The chemical problem at this site was how to cover a largely hydrophobic surface, built from helices and strands, while also satisfying its exposed backbone groups and charged residues. The target was a sugar nucleotide-binding protein from Virgibacillus, or possibly one domain of it.

Target sequence: MKVCVFGASGYVGSSVYKRFKAIPEITVSGTYLDEPAIVADLVKLDINEPESFSNYYKAMQPDVVVWSVMRGPQEHQLTEHGLLHLLTHLTPETKLVYISSDFVYSAGNGPYDEEDPATPLPDDHELNNYANAKVKAERFITNELTNYVILRVGLSMGKIRLAGLINEQINFPIIYGQVSQLHSVMI

Starting minibinder, 63 residues: MIIKASNIEEIEIKPIKKGDKTFYEITIYLKDGSFATQIGEAEDPKNVPAEGMFEVIKILVLN

In silico complex, binder last:
Amino acid sequence: MKVCVFGASGYVGSSVYKRFKAIPEITVSGTYLDEPAIVADLVKLDINEPESFSNYYKAMQPDVVVWSVMRGPQEHQLTEHGLLHLLTHLTPETKLVYISSDFVYSAGNGPYDEEDPATPLPDDHELNNYANAKVKAERFITNELTNYVILRVGLSMGKIRLAGLINEQINFPIIYGQVSQLHSVMI
Amino acid sequence: MIIKASNIEEIEIKPIKKGDKTFYEITIYLKDGSFATQIGEAEDPKNVPAEGMFEVIKILVLN
Repeated sequence: MKVCVFGASGYVGSSVYKRFKAIPEITVSGTYLDEPAIVADLVKLDINEPESFSNYYKAMQPDVVVWSVMRGPQEHQLTEHGLLHLLTHLTPETKLVYISSDFVYSAGNGPYDEEDPATPLPDDHELNNYANAKVKAERFITNELTNYVILRVGLSMGKIRLAGLINEQINFPIIYGQVSQLHSVMI
Repeated sequence: MIIKASNIEEIEIKPIKKGDKTFYEITIYLKDGSFATQIGEAEDPKNVPAEGMFEVIKILVLN
């Protein structure tokens, strides 16, 4: 199985890249743009450059894409150029894992309801520019793709909500031997 | 256990210390109010949220 991690020098992407690289059955590639060259075997790629993106993607032909690209003020360009380049190459056989944010709820009247649809904020707020780009990205994904999962990650990264994962069964493995605890709620 | 992904309300990742080791606890909360917990050993105690998130991604990818 081939995995491509875009944004592999970031906090999430670096952990995902390193952990997948340790699995013998998985071939993993990770990309970066400006972050440190200390992480060996990462590929420098400007995802906003269509020819460079196309050449990289066609060479890799991944089964899974993890999109962990985060640029704060540049998030709109990453969505309107980088993500759209990805969407032109994806097929139904390739799963997209998109790392989104709980900030997509912040445009609503507070208090926020976690079931509310993503709502844009005014563009004149720096945090709102980031959140609005994530809202736009989620809309592109849900309109164009059939094989994806959107992970809405809380500020502490300790809480994750799934968006857009349809009809998929997950085998949740139970691990015994090192930690002898499994907790379930009796109904 | 087999879980339909549309039934997941929230996934929570917590660090747990046992002696000199650090673990991540992943809890999947379902819309019906039930939940299931998995515990794994963290390789880097400083990066428990990211290691827990990798495990969630791995579960979703290797389905």

Every structure and outcome here was computed, and no binding was measured in the laboratory.

In the starting model, the binder's first two strands hydrogen-bonded to the target's backbone, while its helix lay across hydrophobic side chains. Mutations always refer to the binder, and each variant was compared with the working design, the best one so far.

## Position 54

F54->L changed a helix residue that rested against target V16, R19 and F20. The modelled interface deteriorated sharply. Leucine touched S15 and V16 but missed R19 and F20, and binder A50 lost its contacts too. An aromatic ring was probably needed to span this patch.

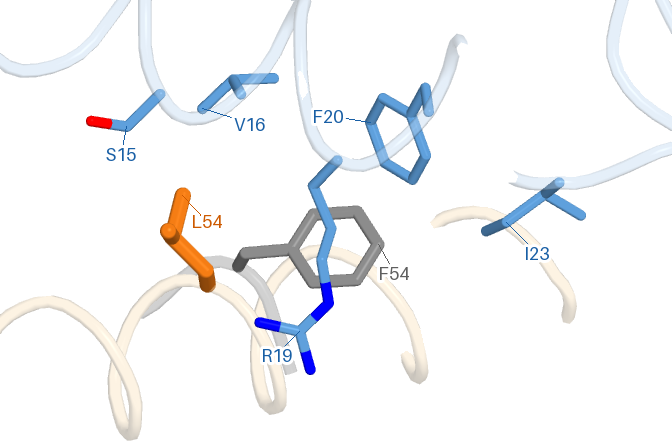
F54->L beside target V16, R19 and F20, with the old side chain gray, the new one orange and target residues blue. In every panel, a dashed line is a polar contact in that particular model; the text goes by what most predictions agree on, which may be fewer bonds.

## Positions 8, 47 and 60

In I8->A/N47->L/L60->F, loop residues I8 and N47 had met target L162 and grazed Y11, respectively, while helix residue L60 had contacted V149, L151, L162 and I170. The predicted effect was strongly negative. No reliable binding mode emerged. Shortening I8 may have removed a hydrophobic anchor, but no mutation was isolated.

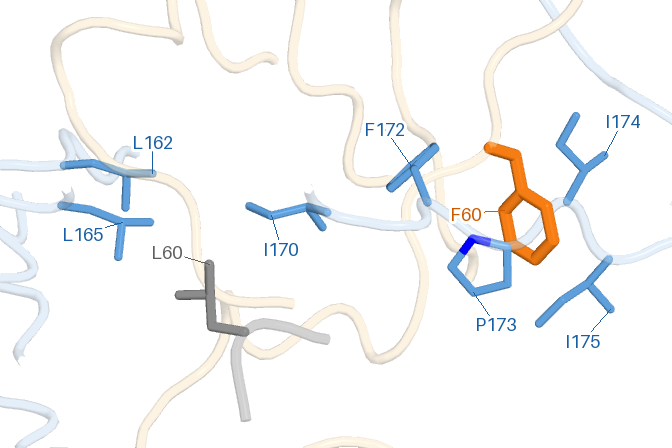
L60->F overlaid on the earlier pose, near target L162, L165 and I170.

## Positions 35, 38 and 54

Before F35->S/Q38->Y/F54->Y, strand residues F35 and Q38 touched target H183 and F172, respectively, and F54 covered V16, R19 and F20. This variant outperformed in silico and became the working design. S35 made no lasting contact, Y38 reached both F172 and P173, and Y54 kept the contacts that leucine had lost. Broader aromatic packing may have helped, though the credit belonged to the set.

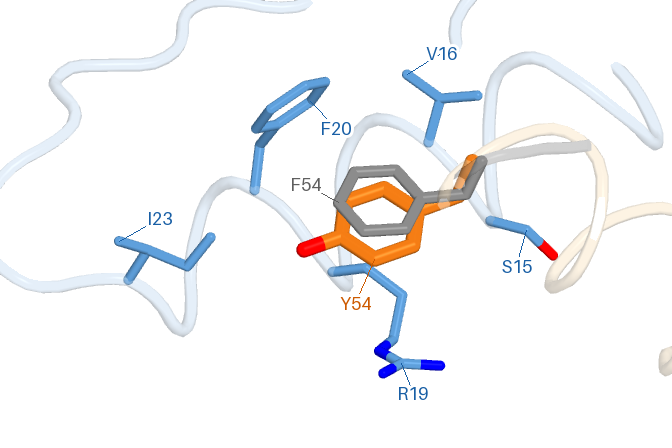
F54->Y beside target V16, R19 and F20.

## Position 5

A5->I enlarged a loop residue that touched target L165 and I170 and shared a backbone hydrogen bond with E168. It was predicted to be neutral and was not kept. Isoleucine preserved that bond and the I170 contact, trading L165 for I166 and E168. The backbone seemingly mattered more than side-chain size.

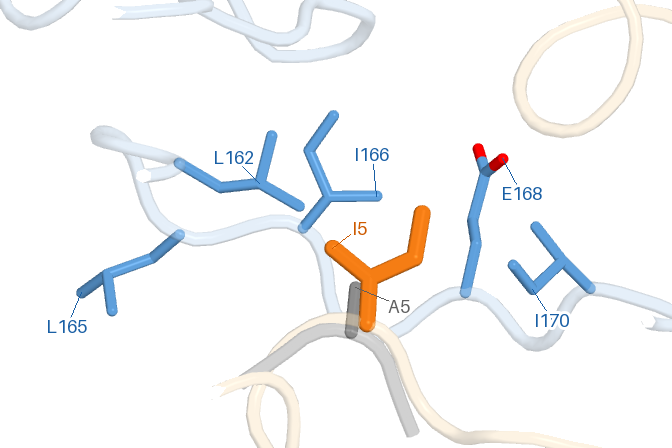
A5->I among target L165, I166, E168 and I170.

## Positions 13, 43 and 62

I13->M/E43->R/L62->T altered a strand residue bonded to target G158's backbone and touching I160, a loop glutamate paired with R19, and a helix residue against M1. The variant underperformed in silico. M13 and T62 kept their partners, but R43 lost the salt bridge. Placing like charges together was a plausible cause.

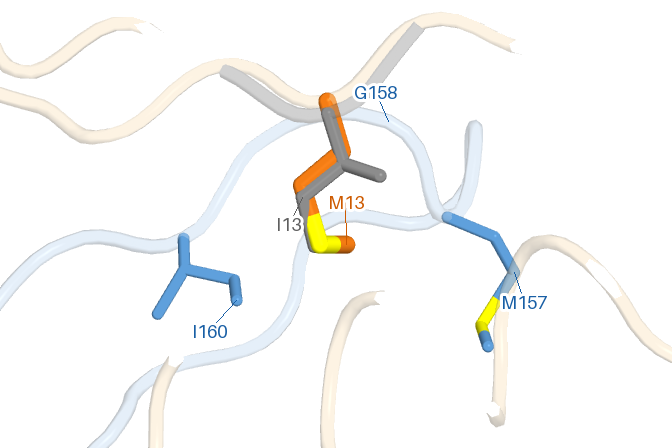
I13->M beside target M157, G158 and I160.

## Positions 13, 39 and 62

In I13->N/I39->L/L62->V, I13 again started at target G158 and I160, strand residue I39 skimmed G177, Q178 and V179, and L62 met M1. The combination was predicted to be severely deleterious. Its placement became uncertain, perhaps because polar asparagine suited I160 poorly, though the other mutations could have contributed.

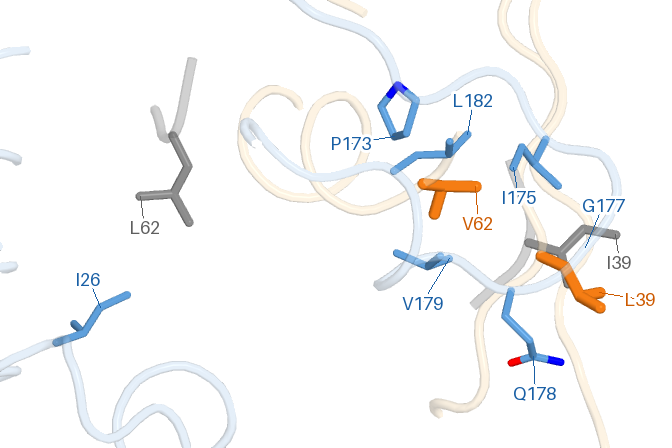
I39->L/L62->V overlaid on the earlier pose, near target I26, G177, Q178 and V179.

## Position 56

V56->N replaced a helix residue lying against target I160. The modelled interface deteriorated greatly. The binder had no dependable position, which suggested a high cost for burying an amide among hydrophobic groups.

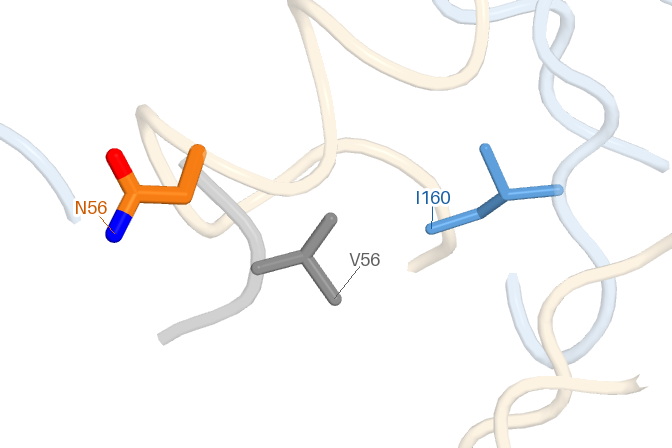
V56->N overlaid on the earlier pose, beside target I160.

## Positions 2, 39 and 58

Before I2->Y/I39->D/K58->I, strand residue I2 touched target Q169 and N171, I39 brushed G177 through V179, and helix residue K58 leaned on F20 and I23. The variant underperformed by a wide margin in silico. With no trustworthy complex to inspect, the cause remained open.

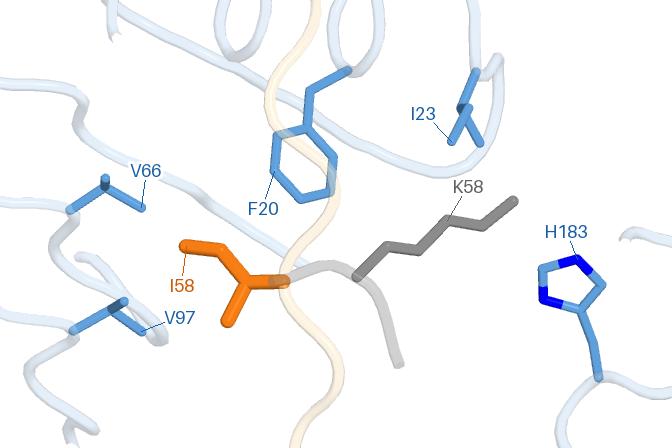
K58->I overlaid on the earlier pose, near target F20 and I23.

## Position 55

E55->V changed a helix residue with no persistent target contact. The predicted effect was strongly negative. The binder could no longer be placed reliably, and the contacts did not explain why. Valine's weaker preference for helices was one possibility.

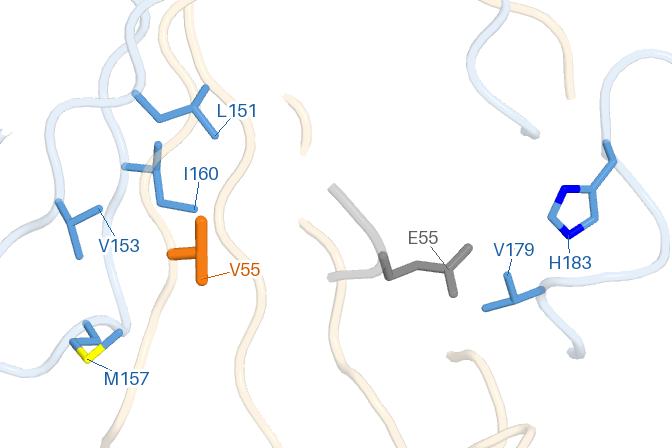
E55->V overlaid on the earlier pose, with target M157, I160, V179 and H183.

## Positions 28, 36 and 56

I28->W/A36->E/V56->F changed two strand residues against target F172, along with the valine at I160. The modelled interface deteriorated. W28 retained F172, but E36 and binder Y38 lost it, and F56 moved to L151, L162 and F172. Crowding or the new charge may have disturbed this hydrophobic cluster.

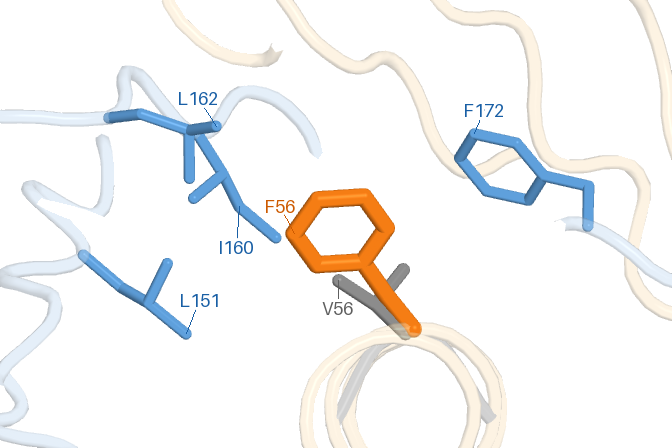
V56->F among target L151, I160, L162 and F172.

## Positions 3, 8 and 51

In I3->V/I8->R/E51->N, strand residue I3 had bonded to target I170's backbone and touched F172, I8 had met L162, and helix residue E51 had paired with R19. These mutations were predicted to be highly deleterious. No convincing arrangement remained. Reduced hydrophobic packing and a missing salt bridge were both possible causes.

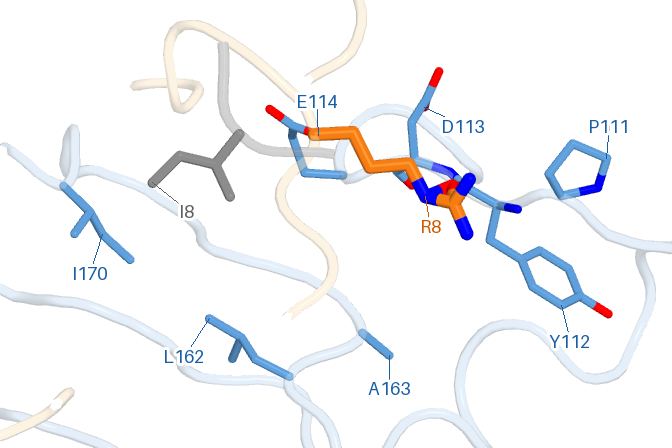
I8->R with target Y112, L162, A163 and I170.

## Position 43

E43->D shortened the loop side chain that formed a salt bridge with target R19. The predicted effect was negligible, so the working design stayed. Aspartate kept the bridge, suggesting that charge counted for more than length.

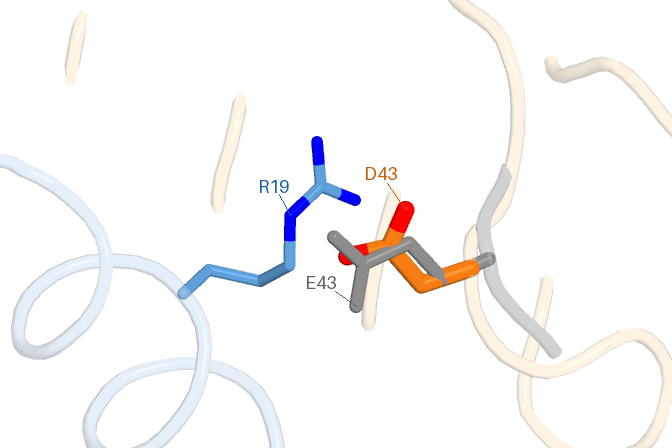
E43->D beside target R19.

## Position 39

I39->A trimmed a residue in only glancing contact with target G177, Q178 and V179. The variant performed about equally in silico and was not adopted. Alanine made no stable contact, so this position appeared peripheral.

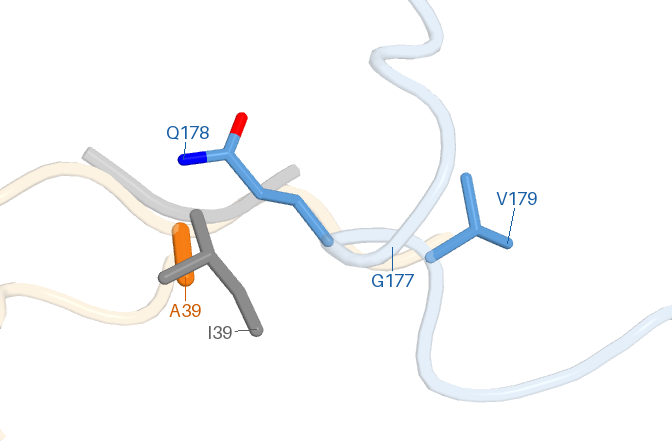
I39->A near target G177, Q178 and V179.

## Positions 47, 53 and 60

Before N47->D/M53->L/L60->F, N47 grazed target Y11 and S15, helix residue M53 touched V153 and I160, and L60 met V149 and I170. The set was predicted to be neutral and was left behind. D47 hydrogen-bonded to Y11 and paired with R19, L53 added V12, and F60 gained L151, L162 and a backbone bond to K95. Losses at binder A5, I11 and I13 may have offset these gains. Phenylalanine at 60 could thus be accommodated, at least in this company.

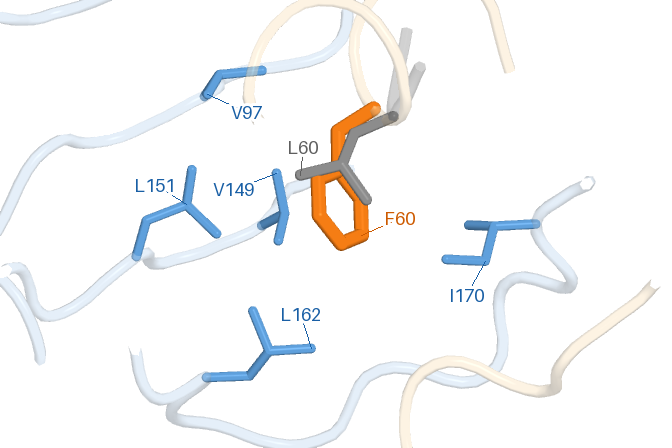
L60->F among target V149, L151, L162 and I170.

## Positions 4, 35 and 50

In K4->M/S35->K/A50->F, strand residue K4 had lightly touched target N167 through Q169, S35 had lacked a regular partner, and helix residue A50 had sat against Y11. The predicted effect was negative. M4 settled against N167 through Q169, K35 skimmed S180, and F50 met M157. The binder shifted and lost the bridge from its E43 to target R19, possibly to make room for the ring.

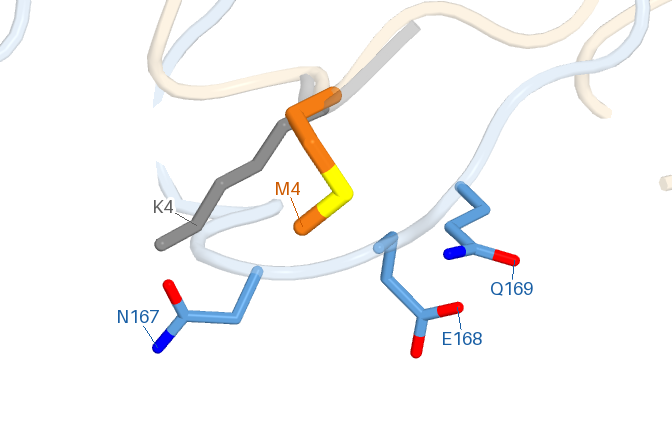
K4->M beside target N167, E168 and Q169.

## Position 49

P49->H replaced a proline early in the helix that only brushed target Y11, S156 and M157. The modelled interface improved, and this became the working design. Histidine lay against M157, while binder I39 gained target I175 and binder L60 lost V149. Fuller contact with methionine probably helped, although removing proline may also have relaxed the backbone.

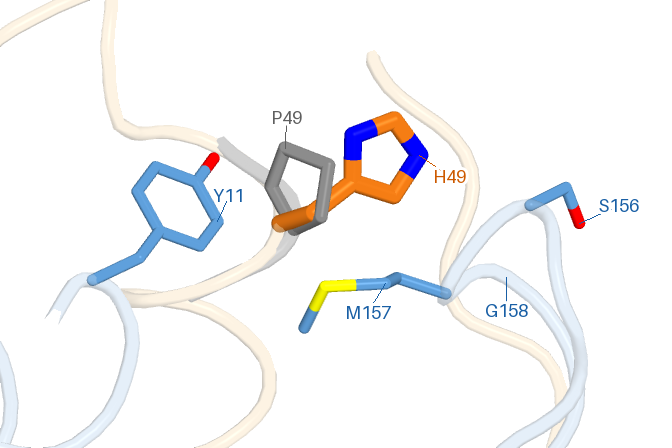
P49->H near target Y11, S156 and M157.

## Positions 4, 13 and 41

Before K4->R/I13->K/E41->I, K4 skimmed target I166, E168 and Q169, I13 engaged G158 and I160, and strand residue E41 grazed R19. The variant underperformed heavily in silico. No well-defined complex emerged. A charge beside I160 was a plausible but unisolated cause.

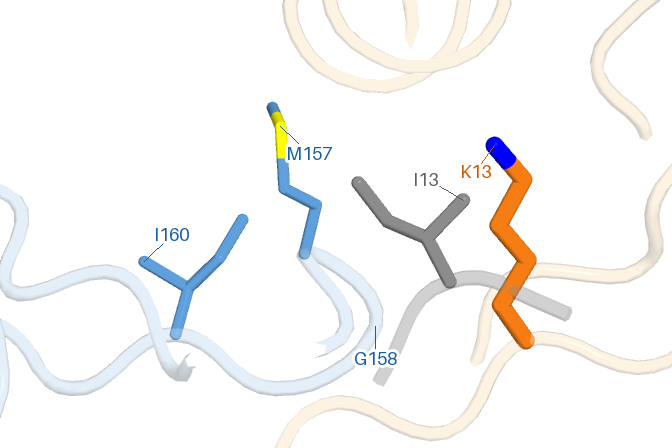
I13->K overlaid on the earlier pose, near target M157, G158 and I160.

## What the predictions favored

The best design carried F35->S/Q38->Y/P49->H/F54->Y. It far outperformed the start in silico, with a confidently predicted interface.

Final sequence: MIIKASNIEEIEIKPIKKGDKTFYEITIYLKDGSSATYIGEAEDPKNVHAEGMYEVIKILVLN

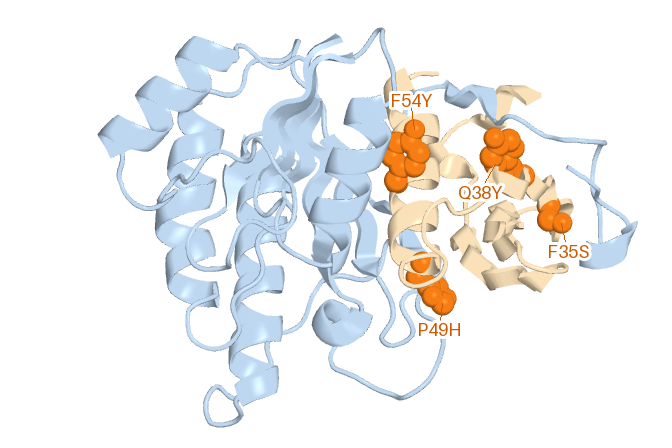
The final complex, with the target pale blue, the binder pale orange and side chains that differ from the start as orange spheres.

The predictions favored keeping the backbone pairing of binder residues 1, 3, 5, 11 and 13 with target F172, I170, E168, I160 and G158, respectively. Hydrophobic side chains at binder 8, 11, 13, 53, 56, 57 and 60 covered the surface from target F20 to I160, L162 and I170. The preferred design had an aromatic ring at 54 across target V16, R19 and F20, tyrosine at 38 against F172 and P173, histidine at 49 against M157, and acids at 43 and 51 facing R19. Positions 5 and 39 tolerated a change in size.

The clearest things to avoid in these models were leucine at 54, asparagine at 56 and valine at 55. Combined mutations gave weaker warnings against replacing I8 or I13, putting positive charge at 43, crowding target F172 and adding bulk at binder position 50.